Designing a Nanobody against a Pyridoxamine 5'-Phosphate Oxidase Family Protein

A surface that places acidic side chains beside oily ones poses a chemical problem: a binder must cover the nonpolar groups without stripping water from charges it cannot pair. The target here, a pyridoxamine 5'-phosphate oxidase family protein from Halorubraceae, offered such a site, made of an acidic helix, largely hydrophobic strands and a proline-rich loop.

Target sequence: MDDEAIKQVLRERGHGVLSLARDSEAYAIPVSFGYDGERALMYLLQFGEDSEKLAVASDTEQACLVTYNVETRFEWESVILRGSLRELPTEESEDVEAVMDENAWFPSIFPPDAPITGVHIYELVIESASGRQGEGVV

Starting nanobody: QVQLQESGGGLVQAGGSLRLSCKASGILLRFNVVTWYRQAPGKERELVALIQKNDKTETVDSVKGRFTISRDNVQNTVYLEMNNLKPEDTAVYYCNAWRIIKNERYWGQGTQVTVSS

This is the structural model for those sequences.
Amino acid sequence: MDDEAIKQVLRERGHGVLSLARDSEAYAIPVSFGYDGERALMYLLQFGEDSEKLAVASDTEQACLVTYNVETRFEWESVILRGSLRELPTEESEDVEAVMDENAWFPSIFPPDAPITGVHIYELVIESASGRQGEGVV
Amino acid sequence: QVQLQESGGGLVQAGGSLRLSCKASGILLRFNVVTWYRQAPGKERELVALIQKNDKTETVDSVKGRFTISRDNVQNTVYLEMNNLKPEDTAVYYCNAWRIIKNERYWGQGTQVTVSS
Repeated sequence: MDDEAIKQVLRERGHGVLSLARDSEAYAIPVSFGYDGERALMYLLQFGEDSEKLAVASDTEQACLVTYNVETRFEWESVILRGSLRELPTEESEDVEAVMDENAWFPSIFPPDAPITGVHIYELVIESASGRQGEGVV
Repeated sequence: QVQLQESGGGLVQAGGSLRLSCKASGILLRFNVVTWYRQAPGKERELVALIQKNDKTETVDSVKGRFTISRDNVQNTVYLEMNNLKPEDTAVYYCNAWRIIKNERYWGQGTQVTVSS
């Protein structure tokens, strides 16, 4: 999969799995993400006061984001991103929102009384990207 | 003073149609994910349909093909077109607006839909 094909997947997919690490222990979470050509942007939702995913994310300097689609045994594609992970300040929120609105699939379906206490903006600055696809993908 | 006002509910016979409206003041719905929920007596509130800021929509399987959500940004209103109504669609319907990045959520007061057989 060439670079332009990888970029197209990242513009179109908008969801994947963010892989985090703390003290050699893996932690993976489903995320929606936006892609601006250099980084993946995502919201991490906080439920209540304590959040294991936010604690692990704050301790993770290098992370991995995997996005994939499987239509059939022969029609599949996957992209793996690796890079630096950090939380962004709220001052960047309007630029982030524009990117997230274009290509992120965001699960906004939560119980009406869900205790979402915060929304944290994270970026993955892409240092490497690799893609694979099945023989049936043209 | 943000307000969401649902309207368009009422009594309708099975097989009939209704169009619900959720009109906002004090916020712009174009910046929000807007969701219709419903709650039948003695049941938990459940999602029915949503519309994202980029106008992508989703509906639950139980109403797919019968209900359609849409948004009019000029009127600052979101609609739920309900067709081929069934008695099990009887509920109070609520709209919810959520601007995710700011964690701002608002609820309407609800509108009653009653479907008689």

All structures were predicted, and every effect on binding was a computed judgment of the modeled interface rather than a measurement. Residues are numbered sequentially along each chain, not by an antibody scheme. Each design mutated the best nanobody so far, called the template, and was compared with it.

The first design combined Lys53Arg, Ile101Thr, Asn103Tyr and Arg105Lys. In CDR2, Lys53 had formed salt bridges with target Glu97 and Asp101. In CDR3, Ile101 had nestled among target Tyr43, Ser93, Val96, Glu97 and Ile121, Asn103 had hydrogen-bonded to the backbone of target Ile116, and Arg105 had grazed the loop. Modeling suggested that the binder lost affinity. No reliable complex emerged, and no single mutation could be blamed.

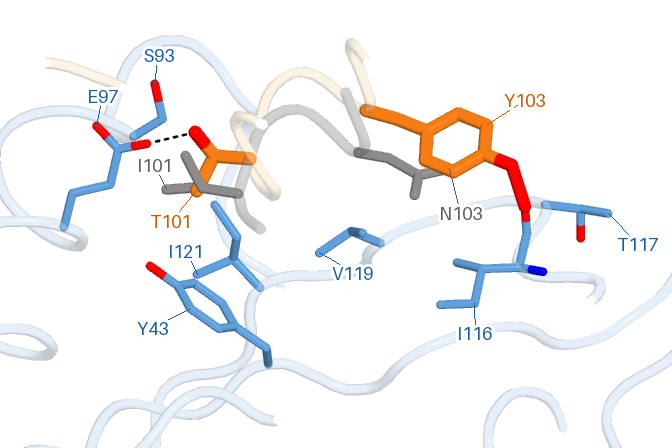
Ile101Thr and Asn103Tyr near target Tyr43, Ile116 and Ile121, with old side chains gray, new ones orange and target residues blue. In every panel, a dashed line is a polar contact in that particular model; only those that persist from model to model count as bonds in the text.

The next design carried Lys53Gly, Asn54Val, Ile100Arg and Arg105His. Besides Lys53 and Arg105, this replaced Asn54, hydrogen-bonded to the backbone of target Asp101, and Ile100, which lay against target Tyr43 and Phe106. The set weakened predicted affinity. Its binding mode was uncertain, but removing salt bridges while placing a charge beside aromatic rings may have been costly.

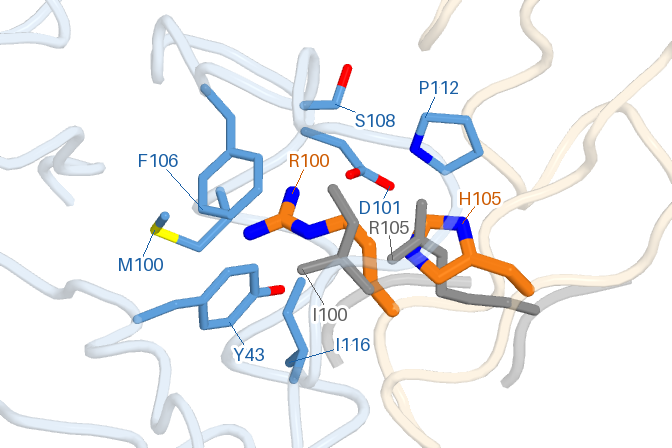
Ile100Arg and Arg105His, laid onto the template's pose, near target Tyr43, Phe106 and Pro112.

Leu50Ile and Asn103Arg changed a CDR2 residue resting on target Ile109 and the asparagine contacting target Ile116 and Val119. As far as modeled binding went, the pair was detrimental. The binder could not be placed with confidence; perhaps arginine was too long to reproduce the backbone hydrogen bond.

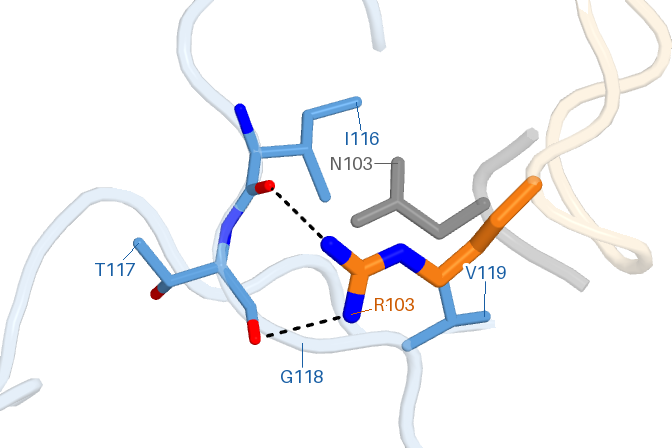
Asn103Arg beside target Ile116, Thr117, Gly118 and Val119.

Arg99Tyr replaced a CDR3 residue that formed a salt bridge with target Glu97. Modeling suggested that, upon this mutation, the binder lost affinity. It found no settled position, probably because a neutral phenol could not replace the charge pair.

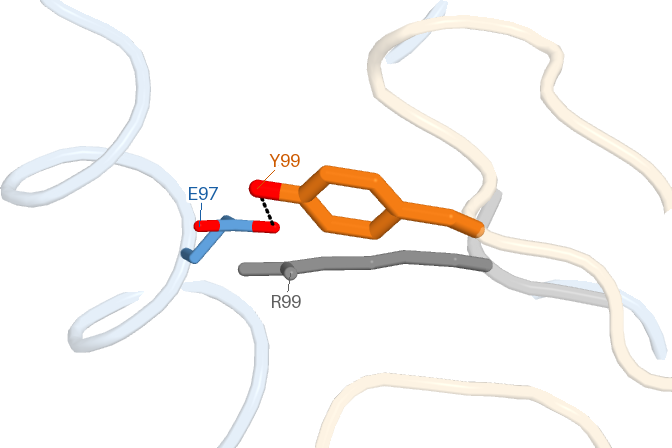
Arg99Tyr beside target Glu97.

Gln52Trp, Ile100Phe, Asn103Met and Arg105Leu came together. Gln52 had brushed target Ala104 and Phe106, Ile100 and Asn103 had engaged the target's strands, and Arg105 had skirted its loop. The combination lowered predicted affinity and gave no dependable structure. Added hydrophobicity evidently did not ensure a fit.

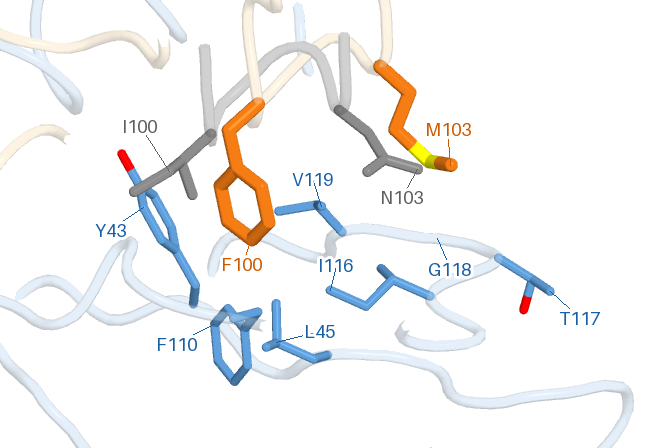
Ile100Phe and Asn103Met near target Tyr43, Leu45, Ile116 and Val119.

Arg99Trp put an indole in place of the arginine paired with target Glu97. For predicted binding, this was detrimental, and the complex was again ill-defined. Two aromatic replacements had now fared alike, suggesting that the positive charge mattered.

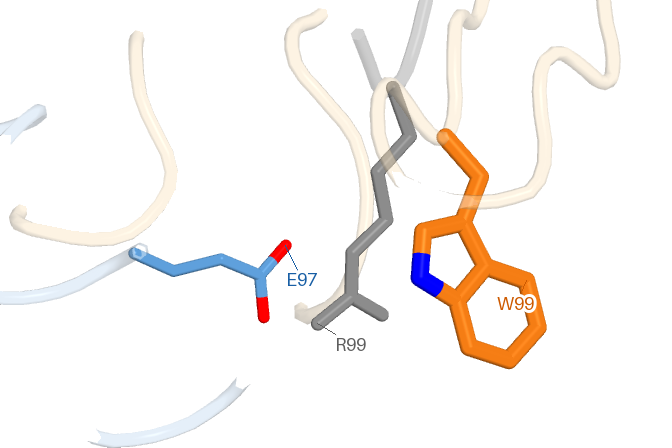
Arg99Trp beside target Glu97.

Val33Thr and Leu50Gln altered a CDR1 residue just reaching target Ser108 and the leucine on target Ile109. The model indicated a loss of affinity. Without a trustworthy pose, the contacts offered no explanation, and the starting nanobody remained the template.

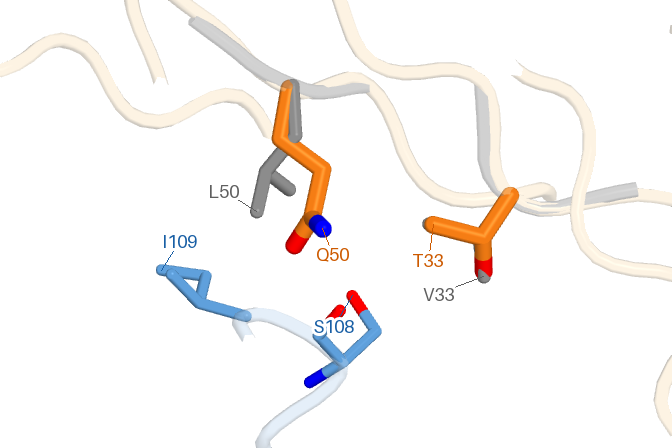
Val33Thr and Leu50Gln, laid onto the template's pose, near target Ser108 and Ile109.

Lys53Arg was then made alone, at the lysine bridging target Glu97 and Asp101. It improved predicted affinity, and this design became the template. Arginine kept both salt bridges and now lay against both acids, while binder Leu50 gained contact with target Ser108. The broad guanidinium group probably spanned two carboxylates better than lysine's single amine. The first design's loss therefore likely arose from its other mutations.

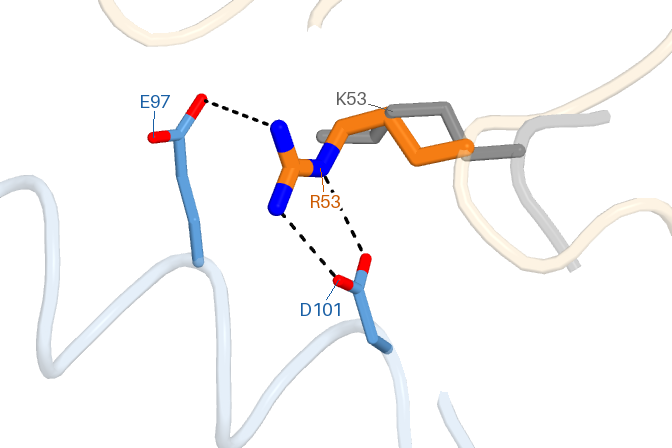
Lys53Arg with target Glu97 and Asp101.

The next design introduced Leu50Phe, Ile100Val, Ile101Phe and Arg105Leu. Leu50 had touched target Ser108, both isoleucines had pressed against target Tyr43 and its neighbors, and Arg105 now hydrogen-bonded to the backbone of target Ala114. For modeled binding, the set was strongly detrimental. No credible arrangement emerged. Crowding by Phe101 and loss of the hydrogen bond were both plausible causes.

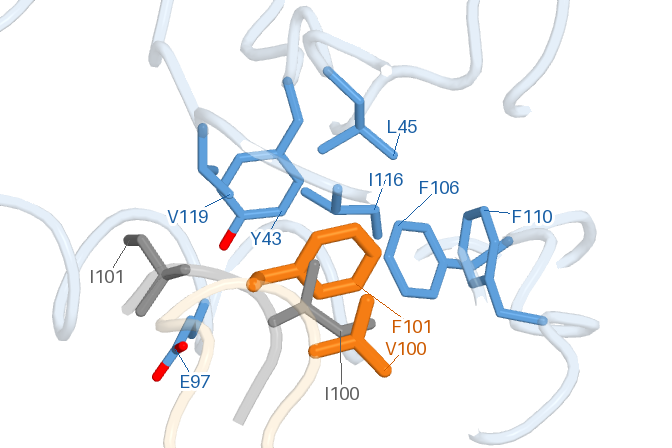
Ile101Phe and Ile100Val near target Tyr43, Glu97, Phe106 and Val119.

Arg53Met and Glu58Ser replaced the arginine paired with both target acids and a glutamate hydrogen-bonded to target Trp105. Modeling suggested a large loss of affinity. The binder's placement became uncertain. Methionine could not form salt bridges, although the change at binder position 58 may also have contributed.

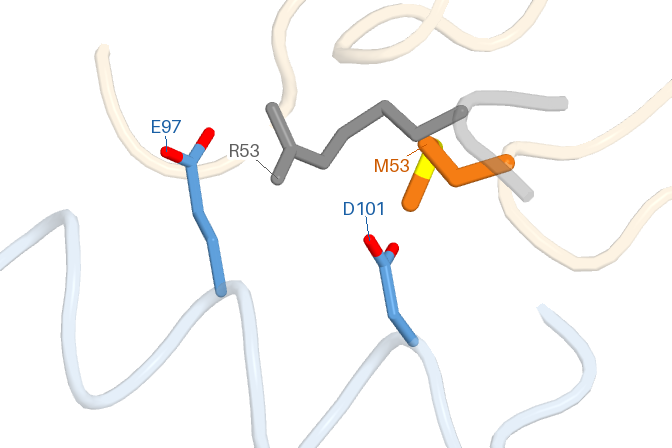
Arg53Met with target Glu97 and Asp101.

Arg53Tyr changed only the arginine between target Glu97 and Asp101. It weakened predicted affinity. The ring settled against target Met100, Asp101 and Phe106, but the salt bridges vanished, as did the hydrogen bonds from binder Asn54 and Arg105 to the target's backbone. New packing apparently could not repay those polar interactions.

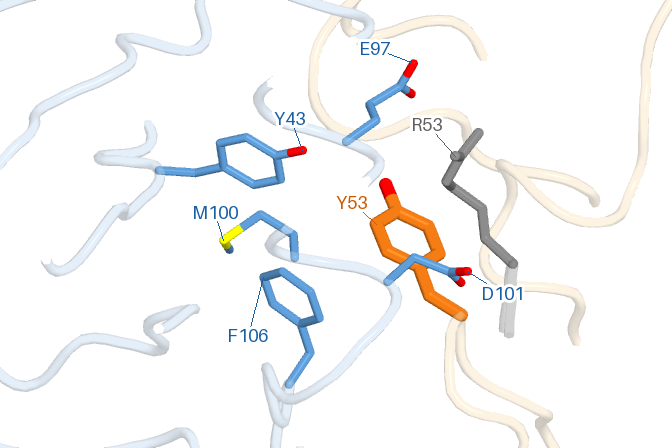
Arg53Tyr near target Glu97, Met100, Asp101 and Phe106.

Gln52Phe replaced the glutamine at the fringe of target Ala104 and Phe106. As far as predicted binding went, it was neutral, and it was not kept. The new ring met target Phe106 while binder Leu50 left target Ser108, so one contact may simply have offset another.

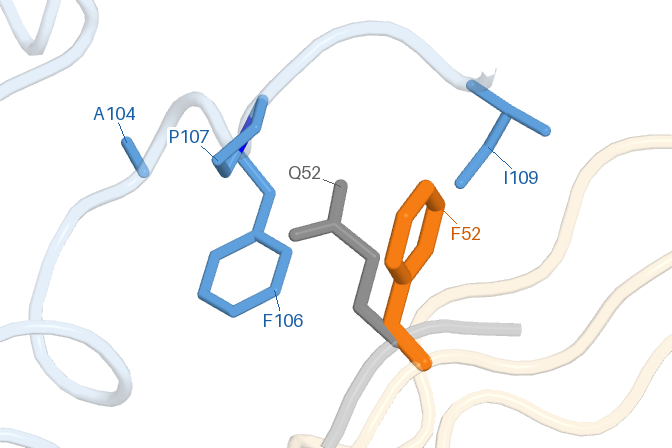
Gln52Phe near target Ala104, Phe106, Pro107 and Ile109.

Leu50Asn exchanged the leucine on target Ser108 for a polar residue. In the model, the binder retained its affinity, and the template stayed. Asparagine only skimmed target Pro107, implying that the leucine's packing had contributed little.

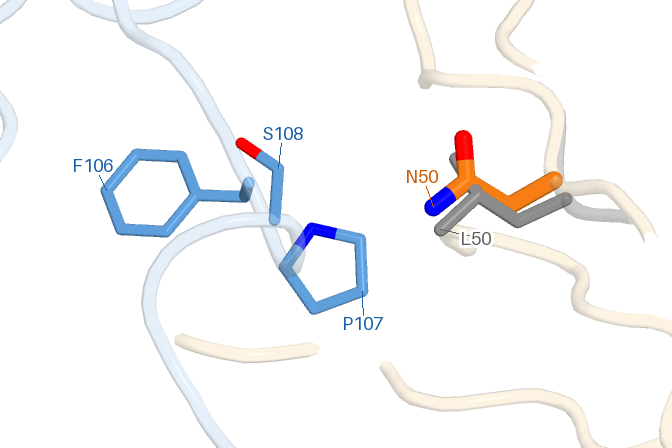
Leu50Asn near target Phe106, Pro107 and Ser108.

Phe31Met, Thr35Gln, Leu50Phe and Ile101Leu followed. Phe31 had grazed target Glu97, Thr35 and Leu50 had bordered target Ser108, and Ile101 had sat between the target's helix and strands. Together they reduced predicted affinity. Binder Phe50 and Gln52 engaged target Phe106, while Met31 and Gln35 made only glancing contacts. Leu101 lost target Val96, and binder Arg105 lost its hydrogen bond, which may have outweighed the gains.

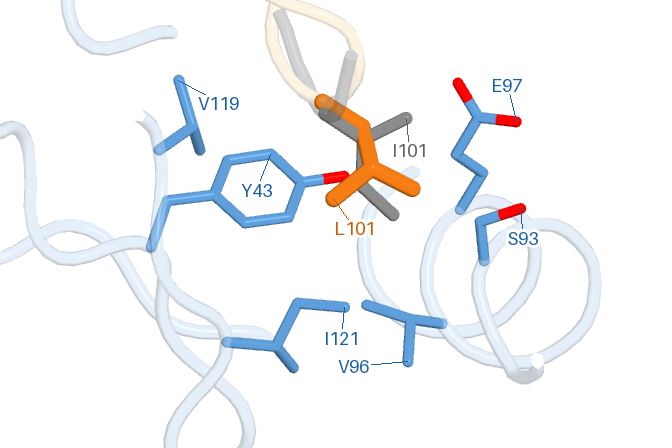
Ile101Leu among target Tyr43, Ser93, Val96, Glu97 and Ile121.

Val33Phe and Ile101Val changed a valine with no steady contact in this template and the isoleucine lodged between target Tyr43 and the helix. For predicted binding, the pair was beneficial, and both mutations entered the template. Phe33 reached target Phe106, while Val101 kept every partner except target Val96. The new aromatic contact was a plausible source of the gain, though neither mutation was tested alone.

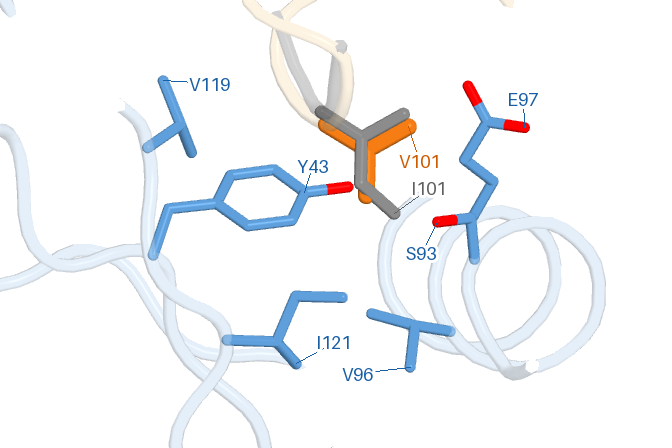
Ile101Val among target Tyr43, Ser93, Val96, Glu97 and Ile121.

Lys56Arg and Val101Leu altered a lysine without a stable partner and the valine against target Tyr43, Ser93, Glu97 and Ile121. Modeling suggested that the binder lost affinity. Arg56 scarcely reached target Ala104, Leu101 kept the same partners, and binder Leu47 left target Ile109. These contacts explained little, although both designs containing Leu101 had lost ground, hinting that its shape fitted less well.

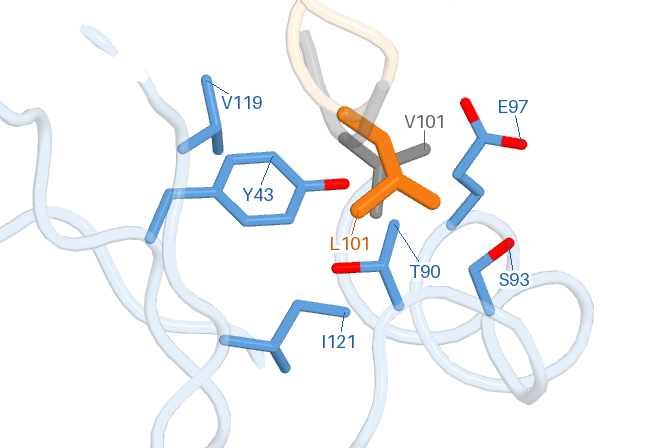
Val101Leu among target Tyr43, Ser93, Glu97 and Ile121.

Leu29Ser, Arg30Leu, Asn32Gln and Lys102Tyr changed three CDR1 residues lacking steady contacts and a CDR3 lysine that just reached target Ser93. The set improved predicted affinity, and all four joined the template. Tyr102 lay against target Ser93 and hydrogen-bonded to it, and binder Asn103 gained packing on target Ile116. Leu30 and Gln32 touched the target lightly, and Ser29 stayed clear. Tyrosine, offering both a ring and a hydroxyl, was the likeliest contributor, but its effect was not isolated.

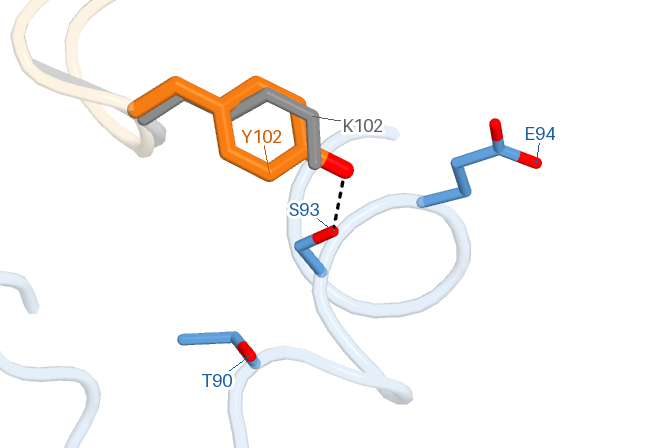
Lys102Tyr near target Thr90, Ser93 and Glu94.

Phe33Ile and Arg105Gln replaced the ring now resting on target Phe106 and Ile109 and the arginine now hydrogen-bonded to the backbone of target Pro112. For modeled binding, the pair was strongly detrimental. Ile33 shifted to target Pro107, and Gln105 held no steady contact. Binder Gln32 and Tyr102 gained contacts with target Glu97 and Thr90, respectively, but these apparently could not compensate for loosening two holds on the loop.

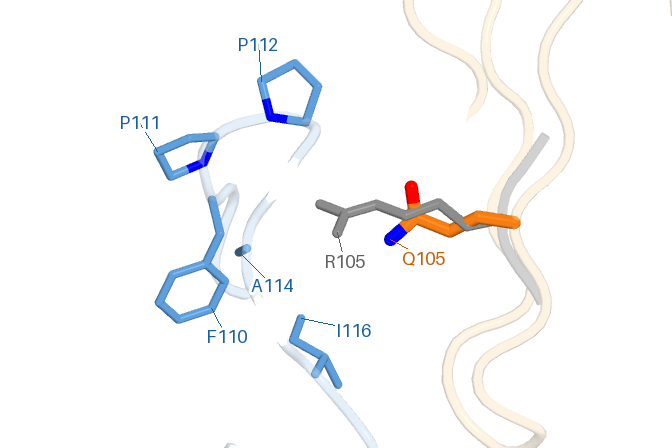
Arg105Gln near target Pro111, Pro112, Ala114 and Ile116.

The best design overall thus carried Leu29Ser, Arg30Leu, Asn32Gln, Val33Phe, Lys53Arg, Ile101Val and Lys102Tyr. It was predicted to bind far better than the starting nanobody, although its modeled interface was only moderately confident.

Final nanobody: QVQLQESGGGLVQAGGSLRLSCKASGILSLFQFVTWYRQAPGKERELVALIQRNDKTETVDSVKGRFTISRDNVQNTVYLEMNNLKPEDTAVYYCNAWRIVYNERYWGQGTQVTVSS

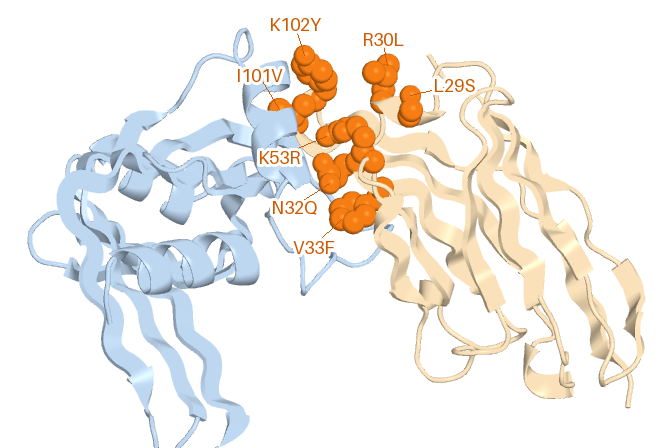
The final complex, with the target pale blue, the binder pale orange and side chains that differ from the start as orange spheres.

The predictions favored positive charge against the target's acidic helix: arginine at binder position 53 for target Glu97 and Asp101, and at position 99 for Glu97. Against target Tyr43 and the neighboring strands, they favored compact branched side chains, binder Ile100 and Val101. Binder Phe33 on target Phe106 and Ile109, and binder Tyr102 on target Ser93, were also favored, though only as parts of combinations. Binder Asn54, Asn103 and Arg105 supplied hydrogen bonds to the target's backbone, while binder Trp98 covered target Ile116 and the framework's Tyr37 and Trp107 covered target Pro112. Binder positions 50 and 52 each tolerated a change without predicted gain. The clearest thing to avoid was trading a salt bridge for an aromatic ring. With less certainty, since the mutations came in groups, the models also disfavored leucine, phenylalanine or threonine at binder position 101 and replacement of binder Ile100, Asn103 or Arg105.